# A nanobody against EthD, substitution by substitution

The surface at issue on the ethyl tert-butyl ether degradation protein EthD, from Bacteroidota, is a helical stretch flanked by strands and a loop, where hydrophobic side chains lie among polar and charged ones. All structures and binding effects described here were computed, and none was measured.

Target sequence: MLLFFFLTSLNAFSQQSHSDEGLFKIAIMYPNAEGNTFNIEYYKTKHMPYVAAMLGSNLIKYTIEEGLSNVIPGQPLPYMAIGTFYVKNVEDYQKAIGPNITEIRADFANYTNAIPVILISEVVY

Starting nanobody: QVQLVESGGGLVQAGGSLRLSCAVSGRTFSELNFGWFRQAPGKEREFVAGISWDGGSTYVADSAKGRFTISRDNAKNSVYLQMDSLKPEDTALYYCAATDPFLGGITPRASWYEYWGQGTQVTVSS

The predicted pose of the binder on its target:
């Protein structure tokens, strides 16, 4: 009984490494350019929780990343920050965000002056 | 509220040209991505061309590449589809569509566009 439990835990742990396959990512990337600023604390504690709450059960998780370096020598950091929503369905993301887009855009000024680059992708592995 | 009205359709002989217009009303024109879609009778709606909100990126479907050109004029709140070297298989109802770039980019996925016109008919005779 105990040995069987440990074996099933290892198998479940291995399978969980691919649990995101089939999800969709909305990656919101904030370019680093001269004069751009980013308030990571406001983004982390205010903006992202606020938007995430609109997504409901369609949202599986979200991540917030702070840019560290450009791996090409002598090049400036390409992005200050990246916020990513992992969702089951892109159309449901659009339906949730669309009615609120004016208010969401108005909140950008509280944490950044950057114009984000947005990539929507499917997790294939 | 965004409203889209297509015009410029009609009957044209194969090898001819047409210019479709999409008049956009509302103050959000400069914030929107636009696409042209078409639908022949009994077929699914298909992507023809798209243009980004800032005009910096355009895409044209393979079936129309080299023949069709999409453009926008922010001063006239209008999107255009210039169609040259028309073929009978281009016969369809042509729709203008729009979406907010924060909700999605230019894409062949019709369901990703929030706003739609009622369409303008293009008929290409052989």
């Amino acid at each position: 009984m105990l040995l069987f439990f440990f074996l099933t835990s290892l198998n479940a742990f291995s399978q969980q490494s691919h649990s995101d396959e089939g999800l969709f990512k909305i990656a919101i990337m904030y370019p680093n350019a001269e004069g751009n600023t980013f308030n990571i604390e406001y983004y982390k504690t205010k903006h992202m929780p606020y938007v995430a709450a609109m997504l409901g059960s369609n949202l599986i998780k979200y991540t917030i990343e702070e840019g560290l370096s450009n791996v090409i020598p002598g090049q400036p950091l390409p992005y200050m920050a990246i916020g990513t929503f992992y969702v089951k369905n892109v159309e449901d993301y659009q339906k949730a965000i669309g009615p609120n887009i004016t208010e969401i855009r108005a909140d950008f000024a509280n944490y950044t002056n950057a114009i984000p680059v947005i990539l929507i992708s499917e997790v294939v592995y | 509220q965004v409203q889209l009205v297509e015009s410029g359709g009609g009957l044209v002989q194969a090898g001819g040209s047409l210019r479709l217009s999409c008049a956009v009303s509302g103050r959000t024109f400069s914030e929107l991505n636009f696409g042209w879609f078409r639908q022949a009778p009994g077929k699914e709606r298909e992507f023809v061309a798209g243009i980004s909100w800032d005009g910096g990126s355009t895409y044209v479907a393979d079936s129309a590449k080299g023949r069709f050109t999409i453009s926008r004029d922010n001063a006239k709140n209008s999107v255009y589809l210039q169609m040259d070297s028309l073929k009978p298989e281009d016969t369809a109802l042509y729709y203008c569509a729009a979406t907010d770039p924060f909700l999605g980019g230019i894409t062949p996925r019709a369901s990703w566009y929030e706003y739609w016109g009622q369409g303008t008919q293009v008929t290409v005779s052989s």

Numbering runs sequentially along each chain and follows no antibody scheme. Substitutions were always in the nanobody, and each design was compared with its parent, the best design up to that point.

## Design 1: T to V at position 99, F to L at position 102

With these CDR3 substitutions, the predicted complex appeared more stable than the starting one. The starting nanobody had no reliable placement, but now its L102 nestled against target I101, R105, F108 and I118, while V99 grazed target Q94. Leucine plausibly suited this largely hydrophobic patch, though the substitutions were not separated. Both were kept.

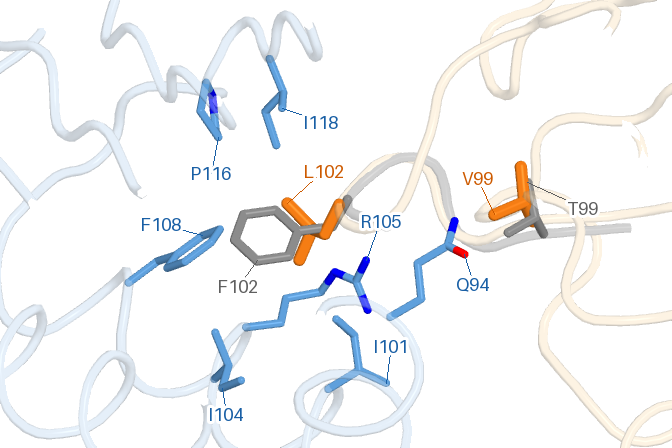
T to V at 99 and F to L at 102 near target Q94, I101, R105, F108 and I118, with old side chains gray, new ones orange and target residues blue. Here and below, any dashes link polar atoms that lie close in one sampled model; some don't hold up in repeat predictions, and the text doesn't count them.

## Design 2: R to K at position 27

This CDR1 substitution was flagged as probably neutral for predicted affinity. The arginine had sat close to the like charge of target R105, whereas lysine, still positive, only brushed target I101. The parent stayed.

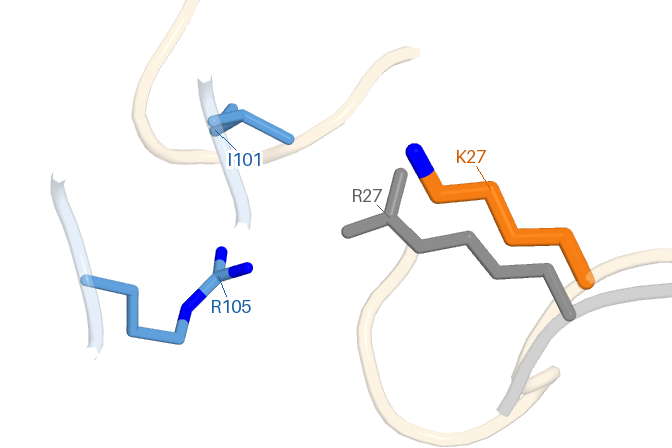
R to K at 27, with target I101 and R105.

## Design 3: D to E at position 100

In the model, this left the nanobody much worse at binding. Its D100 had formed a salt bridge with target R105 and rested against target I101; with glutamate, no dependable pose emerged. The charge was unchanged, so the extra methylene probably mattered, perhaps by misplacing the carboxylate. Aspartate stayed.

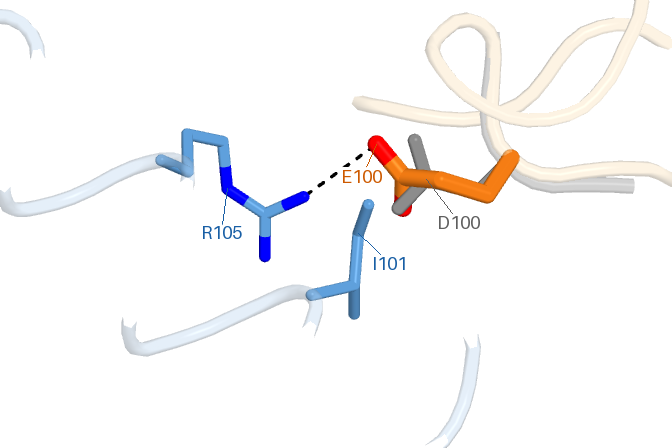
D to E at 100, with target I101 and R105.

## Design 4: V to T at position 99, L to V at position 102

Carrying this pair, the modelled complex looked far less stable than the parent and had no settled pose. A shorter, β-branched valine might not reach the target's I101, F108 and I118 as leucine had. But the original threonine had also returned at 99, near target Q94, so either change could have been responsible. Neither was kept.

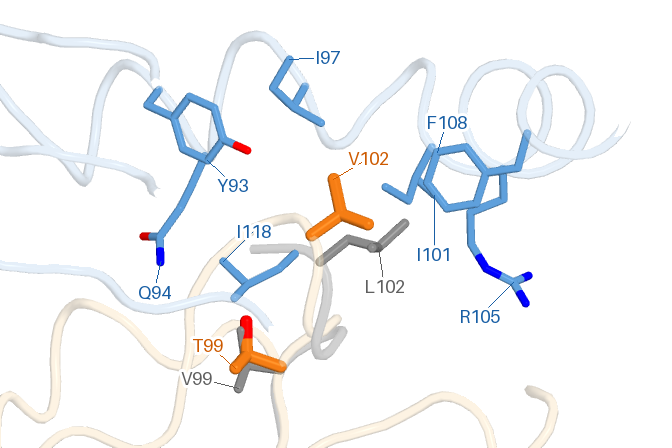
V to T at 99 and L to V at 102, with target Q94, I101, R105, F108 and I118.

## Design 5: R to S at position 27

Predicted affinity was essentially unchanged. Serine removed the positive charge near target R105 and made no lasting contact itself, suggesting that any repulsion had cost little. The parent stayed.

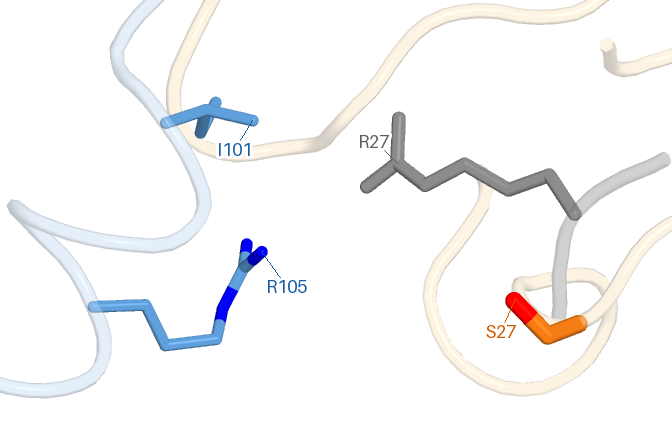
R to S at 27, with target I101 and R105.

## Design 6: R to M at position 27

Methionine left the modelled nanobody no better or worse at binding. Long but uncharged, it also found no steady partner on the target. Position 27 seemed peripheral and tolerant, and the parent was again retained.

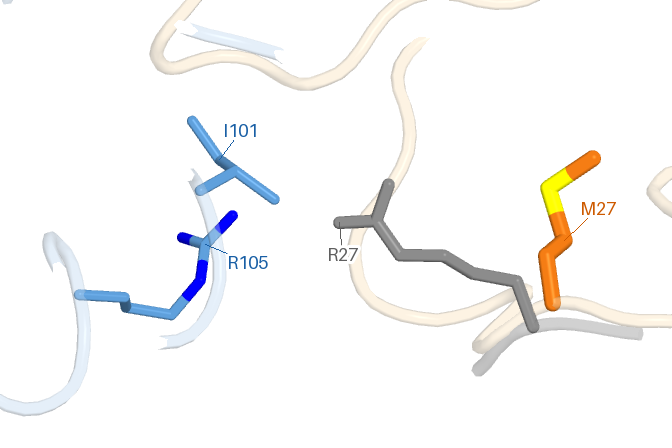
R to M at 27, with target I101 and R105.

## Design 7: R to Y at position 27, E to Q at position 31

With both CDR1 substitutions, the computed complex appeared more stable than the parent. Y27 left no positive charge near target R105 and lightly touched target I101, while Q31 skimmed R105 much as the glutamate had. Such faint contacts did not explain the gain or assign it to either residue. Both went forward.

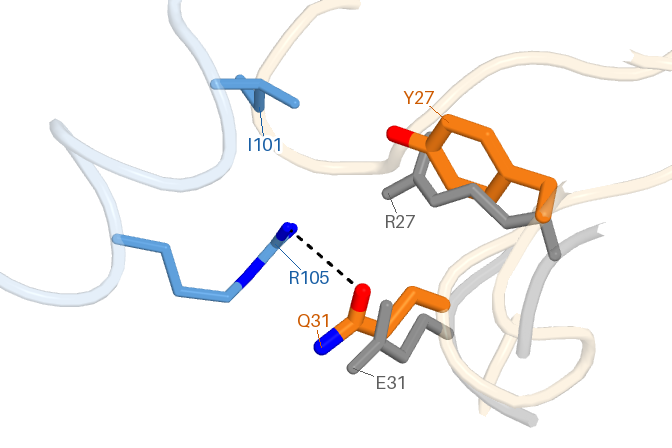
R to Y at 27 and E to Q at 31, with target I101 and R105.

## Design 8: P to H at position 101

This CDR3 substitution was flagged as a predicted affinity gain. Proline had just reached target I118, and histidine lightly touched both I118 and R105. Elsewhere, W53 in the nanobody's CDR2 settled onto I115 in the target loop, and D100 lost its packing against target I101. Releasing proline's backbone constraint may have let the nanobody seat itself differently. Histidine was kept.

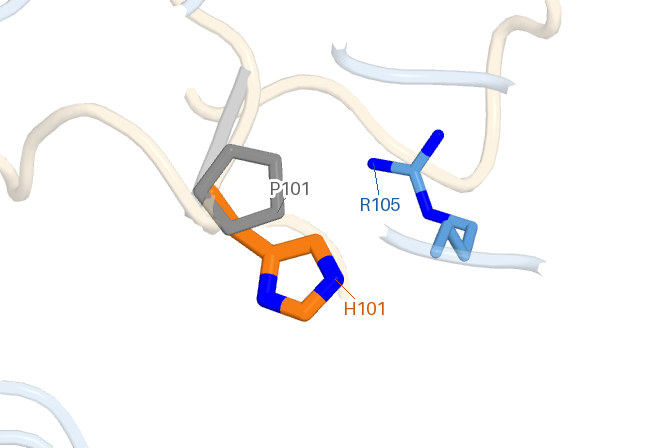
P to H at 101, with target R105.

## Design 9: L to F at position 103

In the model, phenylalanine made the nanobody a much poorer binder. Its L103 had lain along the target helix against Q94, I97 and I101, with a backbone hydrogen bond to Q94. The variant could not be placed reliably, perhaps because a rigid ring was too bulky there. Leucine stayed.

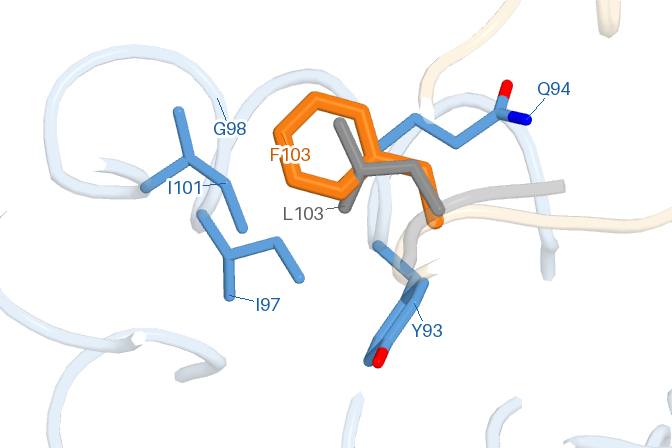
L to F at 103, with target Q94, I97 and I101.

## Design 10: G to R at position 104

With arginine here, the predicted complex appeared less stable than the parent. Glycine had only skirted target Q94 and I120; arginine packed on both and hydrogen-bonded to Q94. The nanobody's D100 and L102 also picked up target I101 and P116, respectively. However, L103 lost its backbone bond to Q94 and its packing on I101, and S111 lost its hydrogen bond to target E91. The added side chain seemed to unseat more valuable contacts than it made, and glycine stayed.

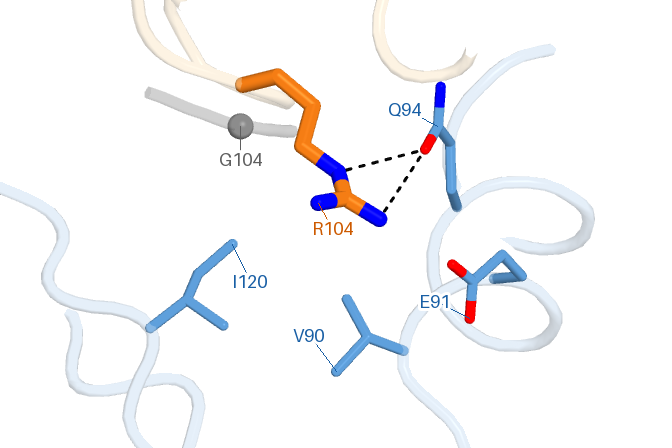
G to R at 104, with target V90, E91, Q94 and I120.

## Design 11: L to S at position 103, W to E at position 112

This CDR3 pair was flagged for a large predicted loss of affinity. Serine kept the backbone bond to target Q94 but gave up leucine's packing along the helix. The nanobody's W112 had covered target F24, V90, E91 and I120 and hydrogen-bonded to E91; glutamate retained only the V90 packing and its own backbone bond to Q94. D100 regained target I101, but the loss of hydrophobic coverage at both positions probably outweighed that. The pair was dropped.

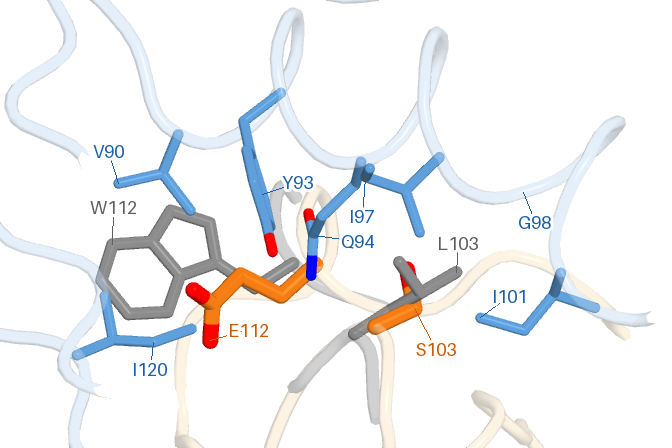
L to S at 103 and W to E at 112, with target V90, Q94, I97, I101 and I120.

## Design 12: N to S at position 33, E to S at position 114

In the model, these substitutions, in CDR1 and CDR3 respectively, left the nanobody better at binding. Neither position held a steady contact with the target before or after, so the contacts offered no explanation. An indirect effect on loop shape or charge was conceivable. Both serines were carried forward.

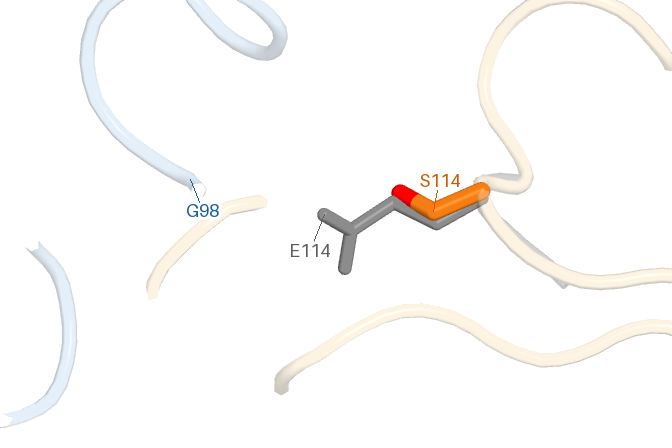
E to S at 114, with target G98.

## Design 13: D to S at position 100, L to K at position 102

Carrying these, the predicted complex looked far less stable than the parent and lacked a trustworthy pose. Serine could not form aspartate's salt bridge with target R105, and lysine would bring a positive charge to leucine's place among target I101, F108 and I118, beside that same arginine. Either might have sufficed, and neither was kept.

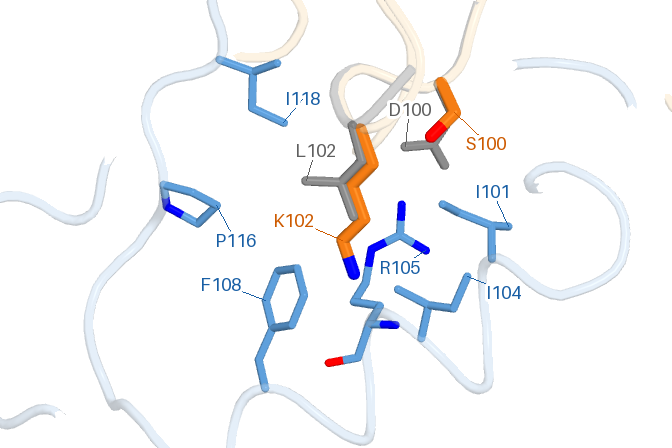
D to S at 100 and L to K at 102, laid onto the parent's pose, with target I101, R105, F108 and I118.

## Design 14: L to F at position 103, S to I at position 111

The prediction flagged a severe affinity loss. Again no reliable pose was found. The nanobody's S111 had packed against target E91 and hydrogen-bonded to it, a bond that isoleucine's side chain cannot make. Since F103 alone had abolished the pose in an earlier parent, this said little about position 111. The parent stayed.

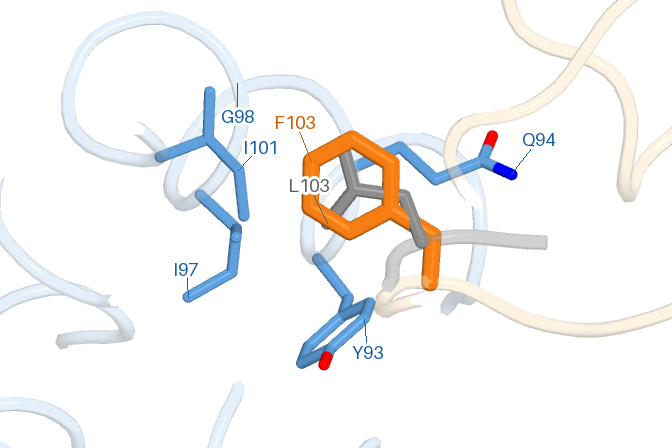
L to F at 103, with target Q94, I97 and I101.

## Design 15: G to F at position 104, S to T at position 111

The modelled nanobody became much worse at binding. Threonine preserved the hydrogen bond to target E91, though not the packing. Phenylalanine pressed on target V90, Q94 and I120, and the nanobody's D100 and L102 gained target I101 and P116. As with arginine at 104, L103 lost its bond to Q94 and its packing on I101; W112 also came off target F24. The resemblance suggested crowding at 104, although threonine may have contributed. Both were dropped.

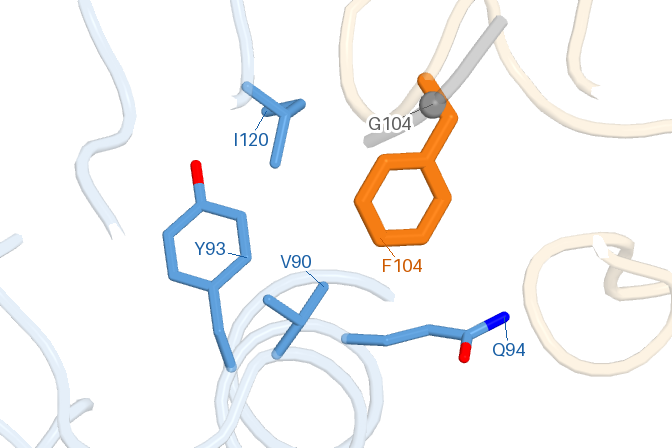
G to F at 104, with target V90, Q94 and I120.

## Design 16: Y to R at position 27, Q to D at position 31

With this pair, the computed complex appeared less stable than the parent. By now the nanobody's Q31 was packing against target R105 and hydrogen-bonding to it. Aspartate kept the packing and made a salt bridge, while arginine at 27 traded tyrosine's light touch on target I101 for a like charge near R105. The new salt bridge did not ensure a gain, but the cost could not be assigned to one position. The parent stayed.

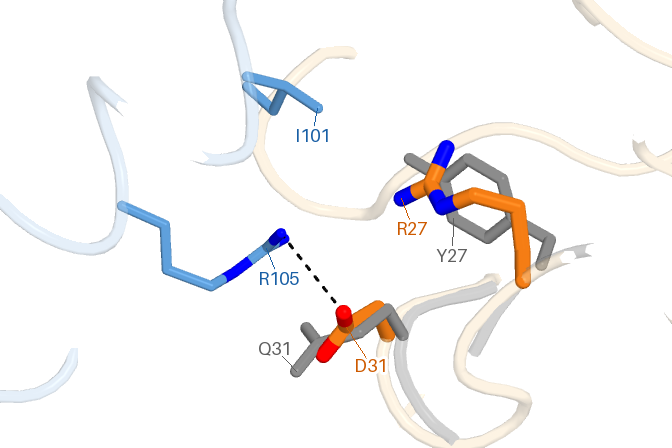
Y to R at 27 and Q to D at 31, with target I101 and R105.

## Design 17: S to N at position 111

Asparagine was flagged as making little difference to predicted affinity. It only brushed target E91 and Q94, and both position 111 and the neighbouring W112 lost their hydrogen bonds and packing with E91. Those contacts therefore seemed dispensable here. Serine stayed.

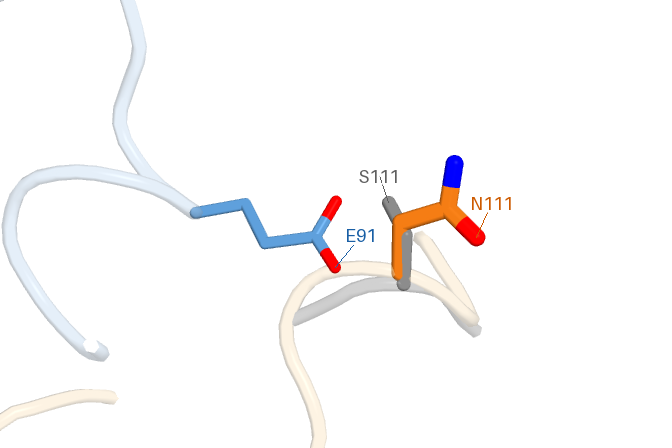
S to N at 111, with target E91.

## Design 18: R to D at position 109, S to G at position 111

In the model, this CDR3 pair left the nanobody far worse at binding. Arginine had grazed target F24 and E122, whereas aspartate held no contact. Glycine only skimmed target E91 and Q94, and the nanobody's W112 lost its packing on F24 and E91. Since losing E91 contacts had been tolerated before, a charge reversal near the acidic E122 or a looser loop seemed a likelier cause. Neither substitution was kept.

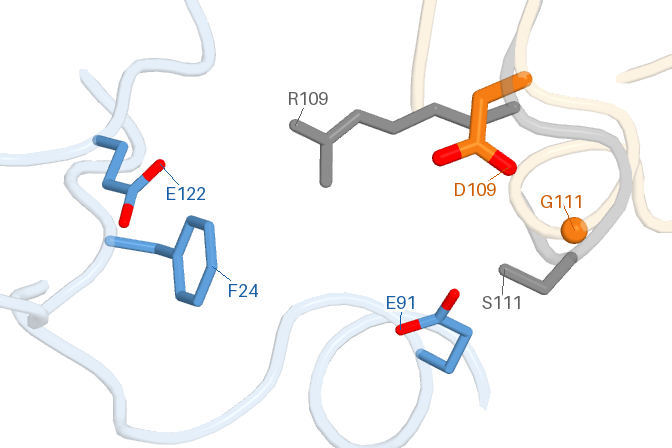
R to D at 109 and S to G at 111, with target F24, E91 and E122.

## The resulting nanobody

Design 12 was the best overall, predicted to bind far better than the start, with moderate confidence in its interface. It had accumulated Y27, Q31, S33, V99, H101, L102 and S114.

Final sequence: QVQLVESGGGLVQAGGSLRLSCAVSGYTFSQLSFGWFRQAPGKEREFVAGISWDGGSTYVADSAKGRFTISRDNAKNSVYLQMDSLKPEDTALYYCAAVDHLLGGITPRASWYSYWGQGTQVTVSS

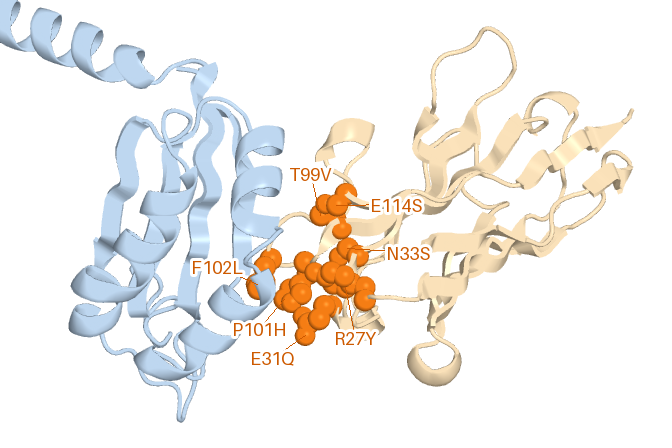
The final complex, with the target pale blue, the nanobody pale orange and side chains that differ from the start as orange spheres.

## What the predictions favored on this target

CDR3 carried most of the modelled interface. The predictions favored leucine at 102 against target I101, R105, F108 and I118, leucine at 103 along Q94, I97 and I101, and tryptophan at 112 over F24, V90 and I120, though 102 and 112 were only changed in pairs. Backbone bonds from 103 and 112 held target Q94. Target R105 was best met by a short aspartate at 100, with glutamine at 31 alongside, while the nanobody's W53 covered target I115. Histidine was preferred to proline at 101. Position 27 tolerated several side chains, and 111 accepted serine or asparagine beside target E91.

The predictions disfavored lengthening the acid at 100, an aromatic ring at 103 and bulk in place of glycine at 104. They also went against pairs that made the hydrophobic anchors smaller or charged, and the pair that put an acid at 109 and glycine at 111. New contacts did not pay when established ones were displaced.